The starting design is a 64-residue helical minibinder, modelled against a cytochrome c domain-containing protein from Hyphomicrobiales.

Target: MFRLAMIAAAGFALSQSGAAAQEVSVDFGQHISIIGGCNDCHTVGYNESGGQIDPNLALKGSPEGFEGPWGKTFAKNLRLTVAKMSEDDWVKFSDTFKAAPPMPWYNVHALTDVEARSLYQYIKSLPGGNGDPAPDAIPPKG

Starting binder: MTEEDKELVRKGGDAYLEKLKKNDPDMAETFLEYVASGGEAVSEQMRRFLLRQIEFNMYLEAQK

Modelled complex:
Amino acid sequence: MFRLAMIAAAGFALSQSGAAAQEVSVDFGQHISIIGGCNDCHTVGYNESGGQIDPNLALKGSPEGFEGPWGKTFAKNLRLTVAKMSEDDWVKFSDTFKAAPPMPWYNVHALTDVEARSLYQYIKSLPGGNGDPAPDAIPPKG
Amino acid sequence: MTEEDKELVRKGGDAYLEKLKKNDPDMAETFLEYVASGGEAVSEQMRRFLLRQIEFNMYLEAQK
Repeated sequence: MFRLAMIAAAGFALSQSGAAAQEVSVDFGQHISIIGGCNDCHTVGYNESGGQIDPNLALKGSPEGFEGPWGKTFAKNLRLTVAKMSEDDWVKFSDTFKAAPPMPWYNVHALTDVEARSLYQYIKSLPGGNGDPAPDAIPPKG
Repeated sequence: MTEEDKELVRKGGDAYLEKLKKNDPDMAETFLEYVASGGEAVSEQMRRFLLRQIEFNMYLEAQK
């Protein structure tokens, strides 16, 4: 009796200490897109709505633009970016690309394989067509 | 806000600044102006972006 109870308690305690590995999924990709700030720049209306995501507009890029010492840059249409690559190519791209300010490409490099693949699958799942390219960057004055 | 929460925010902001100094000096200057002014030196659009970057870097630090 005492031996069986001690074994069960030890087994239960060991099972609770392990961390479950995150699996690639569309839902996890959506989570990464939110905490990574993808929608802040790449989804029209996201900030004005207080963080609501219209799936038909999600990650299609924005004509709003960001002004700074670099001139004016525009968030790319991520649906078009992923449409021209395989998932494996996206993982390589996400590890190596650079972009104009203020796009934080160095944070995208920090995504794990699971996070990058999940983000790709989320973007591919979005409805409402892929839309059009964002405007071209405007160089700084003088 | 707890002391633990304050420390995580500090770590997130510090991590973001170190990445900016290395990778994007123009944004490092913008971020330092933001910090020095208590948020007043930048547009509302830039302010929201910078807060999001701090938050994302808090997430990245918490995974270490």

The binder's third helix supplies much of the interface. Its Phe49 rests against target Cys41, Phe66, Pro102 and Pro104, its Arg52 pairs with target Asp40, and its Phe56 and Tyr59 meet target Ile35. The second helix lies against target Trp70, and the first reaches target Trp105, Tyr106 and Asn107.

All structures and outcomes here are computed, so experiments might tell a different story. Each mutant is built on and compared with the reference, meaning the best design so far.

## Mutant 1: K19R

Q: Does K19R make the binder stickier to the target?

A: No, it is predicted to be about equally sticky. On the first helix, arginine does what lysine does, leaning on target Tyr106 and hydrogen bonding to target Asn107. Either long, positive side chain seems adequate, and Lys19 stays.

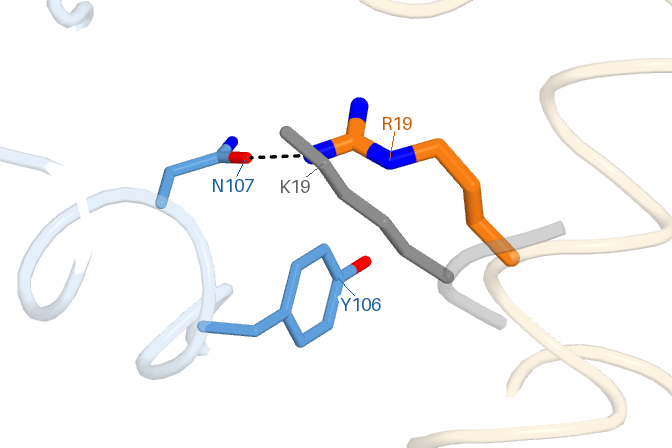
K19R beside target Tyr106 and Asn107, with the old side chain in gray, the new one in orange and target residues in blue. In every panel, a dashed line is a polar contact in that particular model; a bond that most other predictions lack is treated as absent in the text.

## Mutant 2: Q63W

Q: Will Q63W let the binder engage the target more strongly?

A: No, about as strongly, according to the model. Binder Gln63, near the end of the third helix, has no lasting contact with the target. The tryptophan cannot be placed reliably, so there is no evidence that its ring finds a partner.

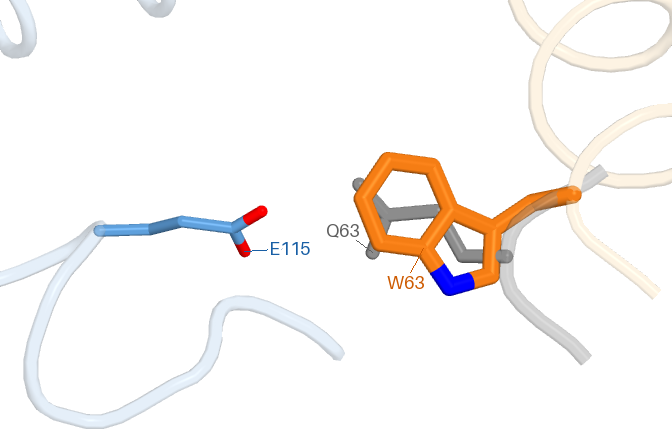
Q63W shown with target Glu115.

## Mutant 3: R52H

Q: Does R52H gain or lose affinity relative to the reference?

A: Neither gain nor loss is predicted. Binder Arg52 touches target Gly37 and forms a salt bridge with target Asp40. Histidine keeps both neighbours, trades the bridge for a hydrogen bond and adds contact with target Tyr46, perhaps an even exchange.

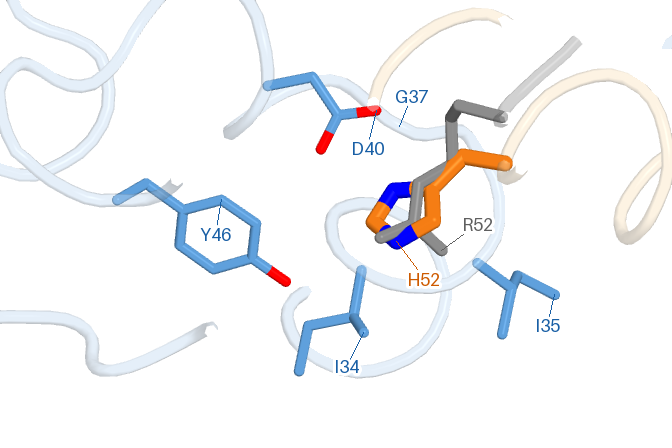
R52H among target Gly37, Asp40 and Tyr46.

## Mutant 4: R52K

Q: Does R52K help or hurt?

A: Neither, in the prediction. Lysine keeps the positive charge and still lies against target Gly37 and Asp40, but the salt bridge disappears. This suggests that the bridge contributes little, as is common when water competes for charged groups.

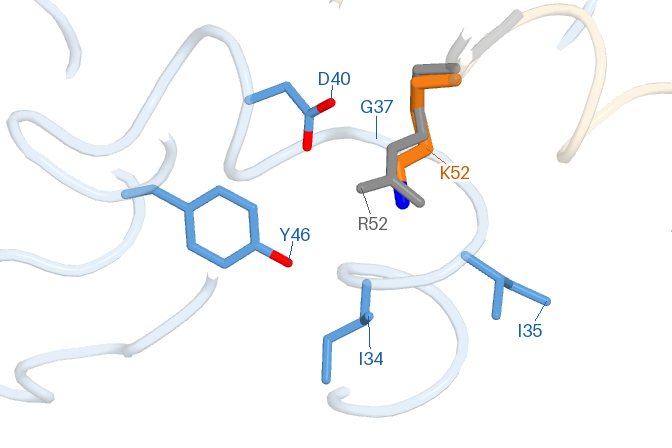
R52K with target Gly37, Asp40 and Tyr46.

## Mutant 5: F56W

Q: Is the binder stickier with F56W?

A: No, its modelled stickiness is about the same. Binder Phe56 nestles against target Ile35, Gly36 and Asn107, whereas the larger tryptophan only grazes Ile35 and Asn107. Binder Tyr59 loses its hydrogen bond to target Glu115, though a new salt bridge from binder Arg48 to target Glu48 may compensate.

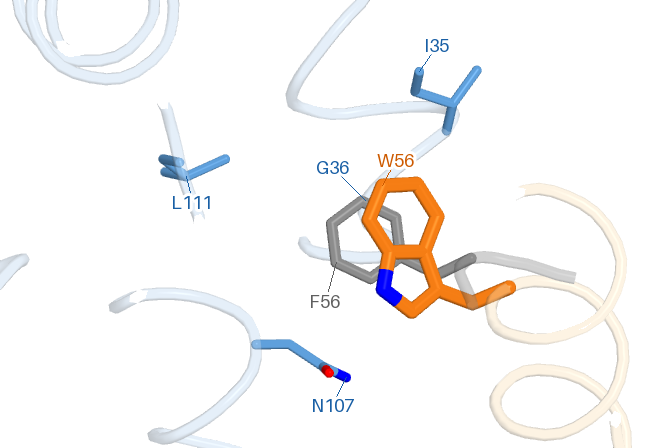
F56W amid target Ile35, Gly36, Asn107 and Leu111.

## Mutant 6: R48S

Q: Will R48S strengthen the binder's hold?

A: No, the expected hold is similar. Arg48, on the binder's third helix, rests against target Asn47. The serine mutant's geometry is uncertain, but the outcome suggests that the long, charged side chain is dispensable.

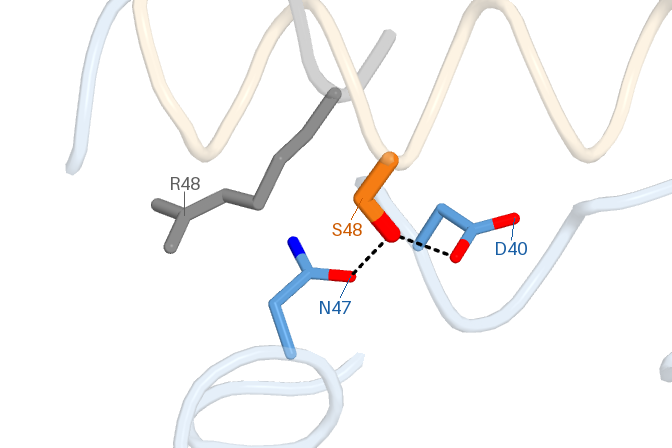
R48S shown with target Asp40 and Asn47.

## Mutant 7: R52F

Q: Does affinity rise or fall with R52F?

A: Predicted affinity stays about level. Phenylalanine cannot reproduce arginine's salt bridge to target Asp40, and the model does not settle where the ring goes. With histidine and lysine also tolerated, this position looks permissive. The reference keeps Arg52.

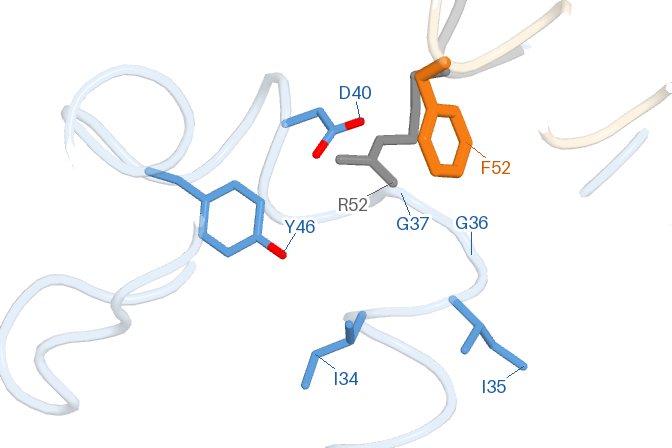
R52F with target Gly37, Asp40 and Tyr46.

## Mutant 8: D26Y

Q: Is D26Y a help or a hindrance?

A: Neither, as computed. Asp26, on the binder's second helix, contacts target Pro69 and Trp70, and so does tyrosine. Aromatic rings often pair well with proline and tryptophan, but this one reaches no new partner and brings no evident benefit.

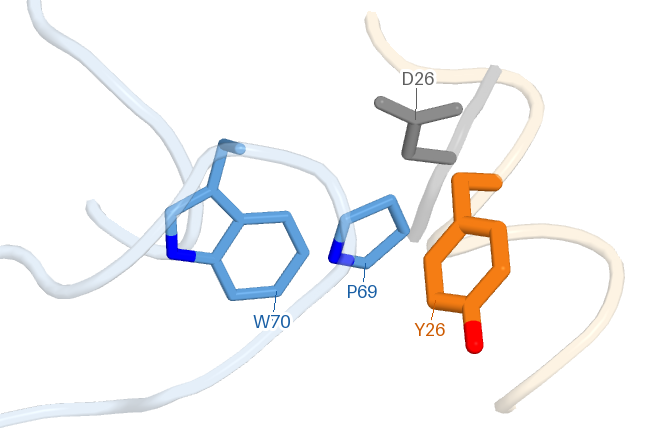
D26Y beside target Pro69 and Trp70.

## Mutant 9: F49E

Q: Does F49E make for a stickier binder?

A: No, it is predicted to be less sticky. Binder Phe49 covers a largely nonpolar patch formed by target Cys41, Phe66, Pro102 and Pro104. The mutant has no dependable bound structure, but glutamate probably sacrifices that packing and brings a charge that is costly to bury. Phe49 stays.

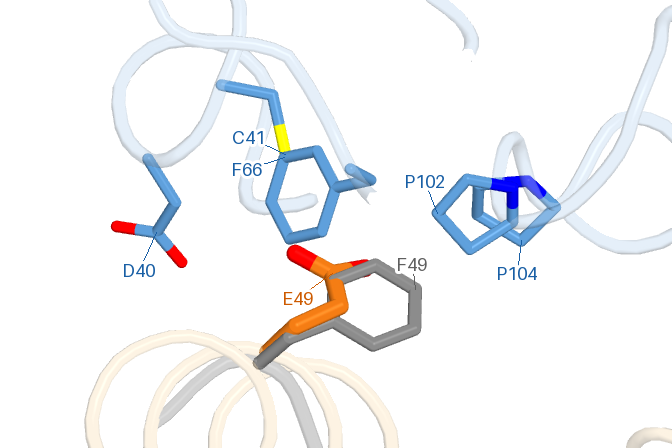
F49E, laid onto the reference's pose, with target Cys41, Phe66, Pro102 and Pro104.

## Mutant 10: Q63R

Q: Will the binder engage more strongly with Q63R?

A: Yes, more strongly, the model predicts. Where glutamine has no steady partner, arginine forms a salt bridge with target Glu115 and a hydrogen bond to the backbone of target Ala110. Binder Tyr59 also picks up target Ile32. Since tryptophan brings no gain here, charge and hydrogen bonding probably matter more than size. Q63R joins the reference.

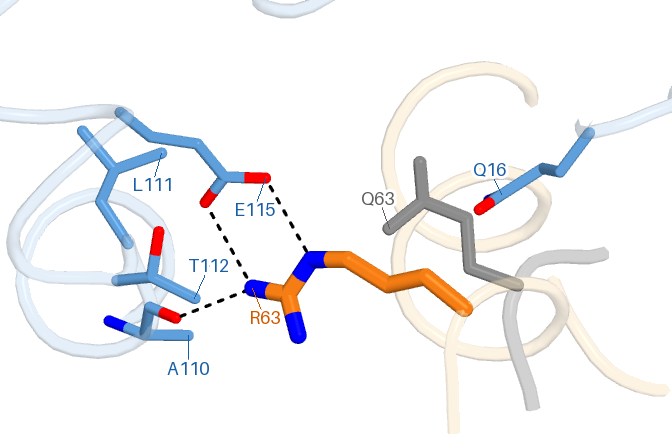
Q63R beside target Ala110, Leu111, Thr112 and Glu115.

## Mutant 11: Q45K

Q: Does the Q45K mutant lose or gain affinity?

A: Neither, by prediction. Gln45, on the binder's third helix, contacts target Phe66 and hydrogen bonds to the backbone of target Gly65. Lysine preserves both and adds a salt bridge to target Glu64, which may only repay the cost of shedding water. Gln45 remains.

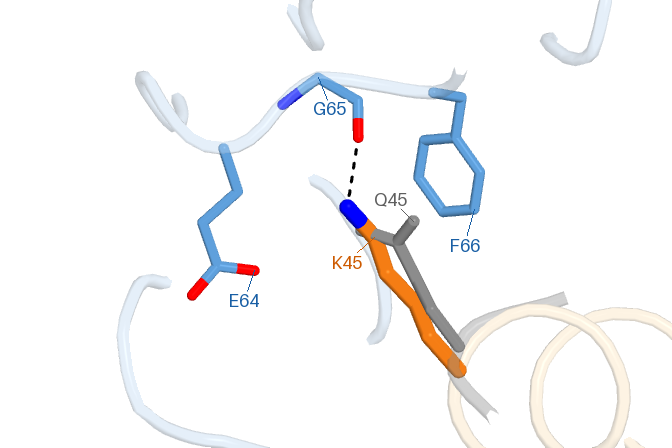
Q45K next to target Glu64, Gly65 and Phe66.

## Mutant 12: G38T

Q: Does G38T help or hurt?

A: It hurts predicted binding. Gly38 lies in a binder loop with no persistent target contact, and the mutant's placement is unclear, so contacts do not explain the loss. The loop may need a backbone shape that glycine adopts more easily than branched threonine. Gly38 is kept.

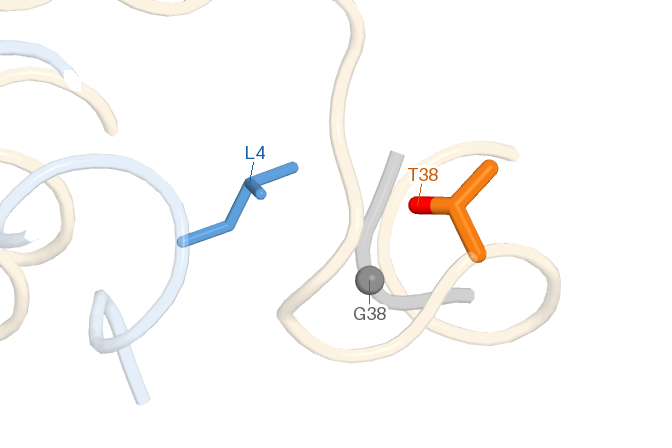
G38T, laid onto the reference's pose, with target Leu4.

## Mutant 13: M27I

Q: Does M27I make the binder stickier?

A: Yes, stickier in the model. At this second-helix position, both side chains touch target Trp70 and Pro102. The differences lie elsewhere: binder Leu20 and Asp24 reach target Tyr106, binder Asn57 hydrogen bonds to target Asn107, and binder Phe49 leaves target Cys41. The shorter, stiffer isoleucine may let the helices seat better. The reference becomes M27I+Q63R.

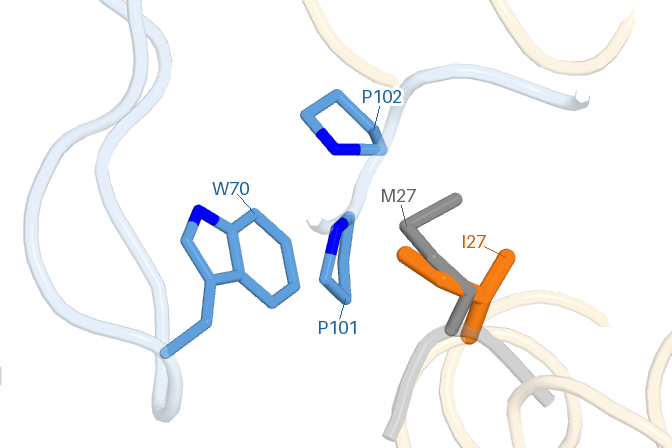
M27I with target Trp70, Pro101 and Pro102.

## Mutant 14: N57D

Q: Will N57D let the binder grip more strongly?

A: Yes, a stronger grip is predicted. Asn57, on the binder's third helix, hydrogen bonds to target Asn107, which aspartate merely brushes. Binder Ile27 gains target Pro101 and binder Leu60 gains target Asn107. Meanwhile, binder Leu20 and Asp24 release target Tyr106, and binder Gln45 loses its bond to target Gly65. These mixed changes offer no clear explanation. N57D is carried forward.

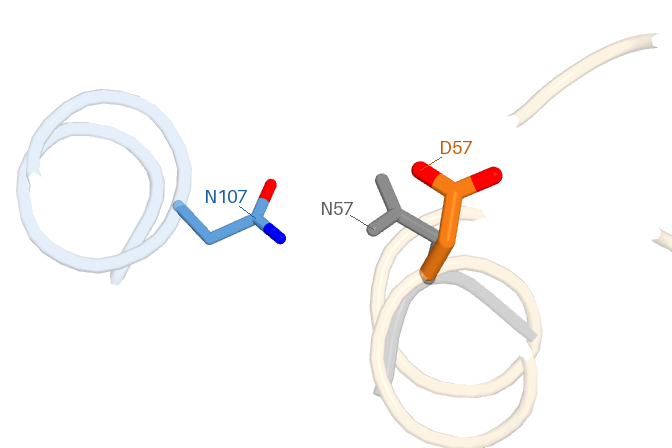
N57D beside target Asn107.

## Mutant 15: L60F

Q: Is affinity gained or lost with L60F?

A: A large loss is predicted. Leu60, on the binder's third helix, fits against target Asn107 and Ala110, while phenylalanine only skims target Ile35. Binder Gln53 loses its backbone partner, target Gly36, and even binder Asp26 parts from target Pro69. The rigid ring may be too bulky to let the helix lie flush. Leu60 stays.

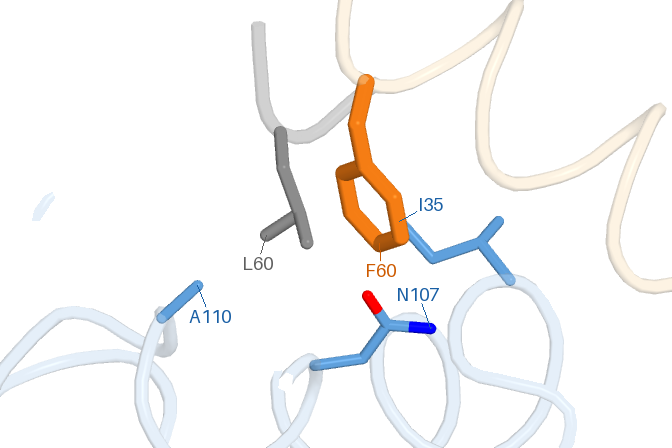
L60F among target Ile35, Asn107 and Ala110.

## Mutant 16: T30I

Q: Does T30I help or hurt?

A: It helps predicted binding. Thr30, on the binder's second helix, makes no stable target contact, but isoleucine reaches target Trp70. Exchanging a hydroxyl for more hydrocarbon plausibly extends the nonpolar cover that binder Ile27 gives this ring. T30I enters the reference.

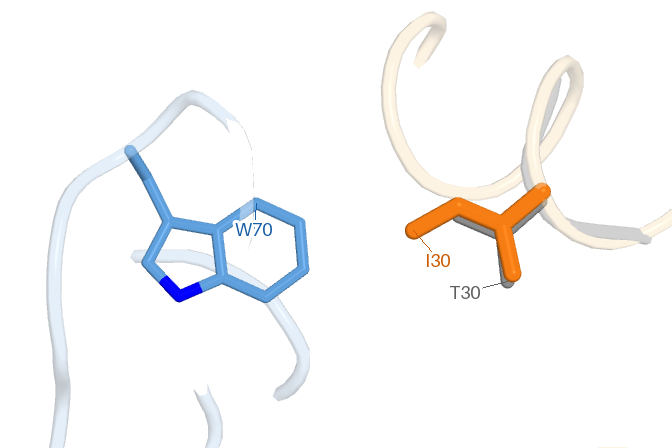
T30I next to target Trp70.

## Mutant 17: Q45K

Q: Does Q45K make the current reference stickier?

A: No, it is predicted to be far less sticky. Lysine keeps glutamine's contact with target Phe66, adds target Asn47 and again bridges to target Glu64. However, the binder shifts, pulling its Asp24 off target Pro101 and its Asp26 off target Pro69 and Trp70. The same substitution is neutral before M27I+T30I+N57D, so the bridge may now conflict with how the second helix sits. Gln45 is retained.

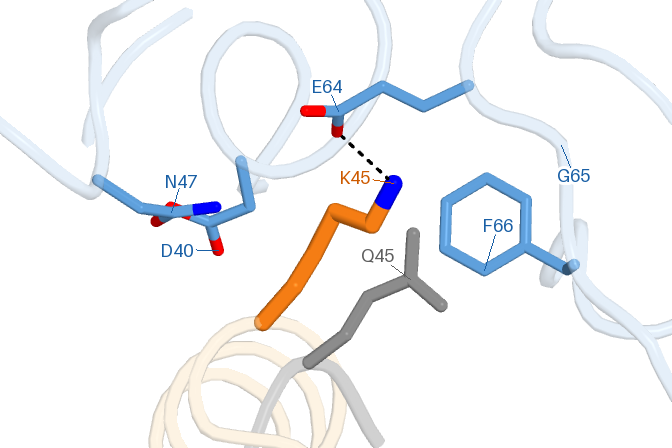
Q45K with target Asn47, Glu64, Gly65 and Phe66.

## Mutant 18: D57K

Q: Will D57K let the binder engage more strongly?

A: No, less strongly, as modelled. Aspartate lightly touches target Asn107, while lysine finds no steady target partner, and binder Lys19 loses its hydrogen bond to that same asparagine. Aspartate outperforms both asparagine and lysine, so negative charge may help here, perhaps by positioning Lys19. Asp57 stays.

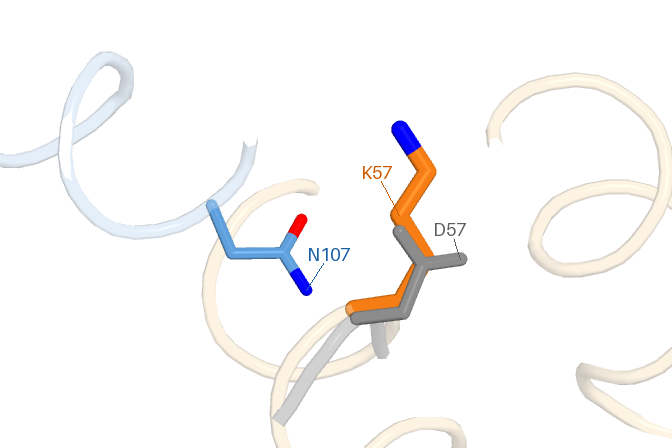
D57K shown with target Asn107.

## What this target wants

The best design is M27I+T30I+N57D+Q63R. It is predicted to bind far better than the start, and its interface is confidently modelled.

Final binder: MTEEDKELVRKGGDAYLEKLKKNDPDIAEIFLEYVASGGEAVSEQMRRFLLRQIEFDMYLEARK

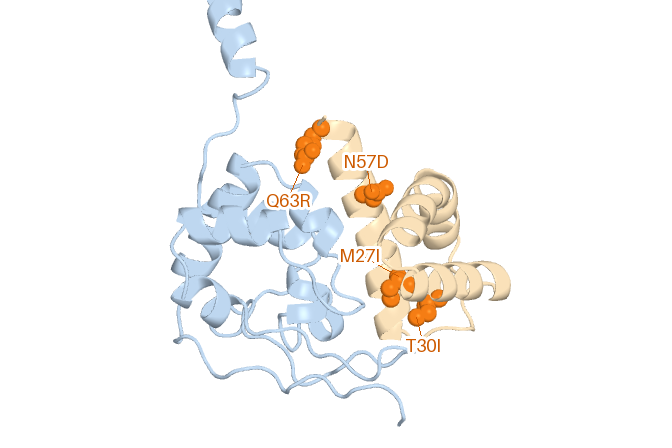
The final complex, with the target in pale blue, the binder in pale orange and the M27I+T30I+N57D+Q63R side chains as orange spheres.

The predictions favor well-fitted nonpolar side chains on the binder: Phe49 on target Pro102 and Pro104, Leu60 on target Asn107 and Ala110, and isoleucines at 27 and 30 against target Trp70. Around these, they favor Arg63 reaching target Glu115, aspartate at 57 and glycine in the loop at 38. Binder positions 19, 26, 48, 52 and 56 contact the target but tolerate the replacements tried.

They argue against glutamate at binder position 49, phenylalanine at 60, threonine at 38, lysine at 57 and, with the other substitutions in place, lysine at 45. A new salt bridge alone does not guarantee better predicted binding, so judge each one by how the whole binder sits.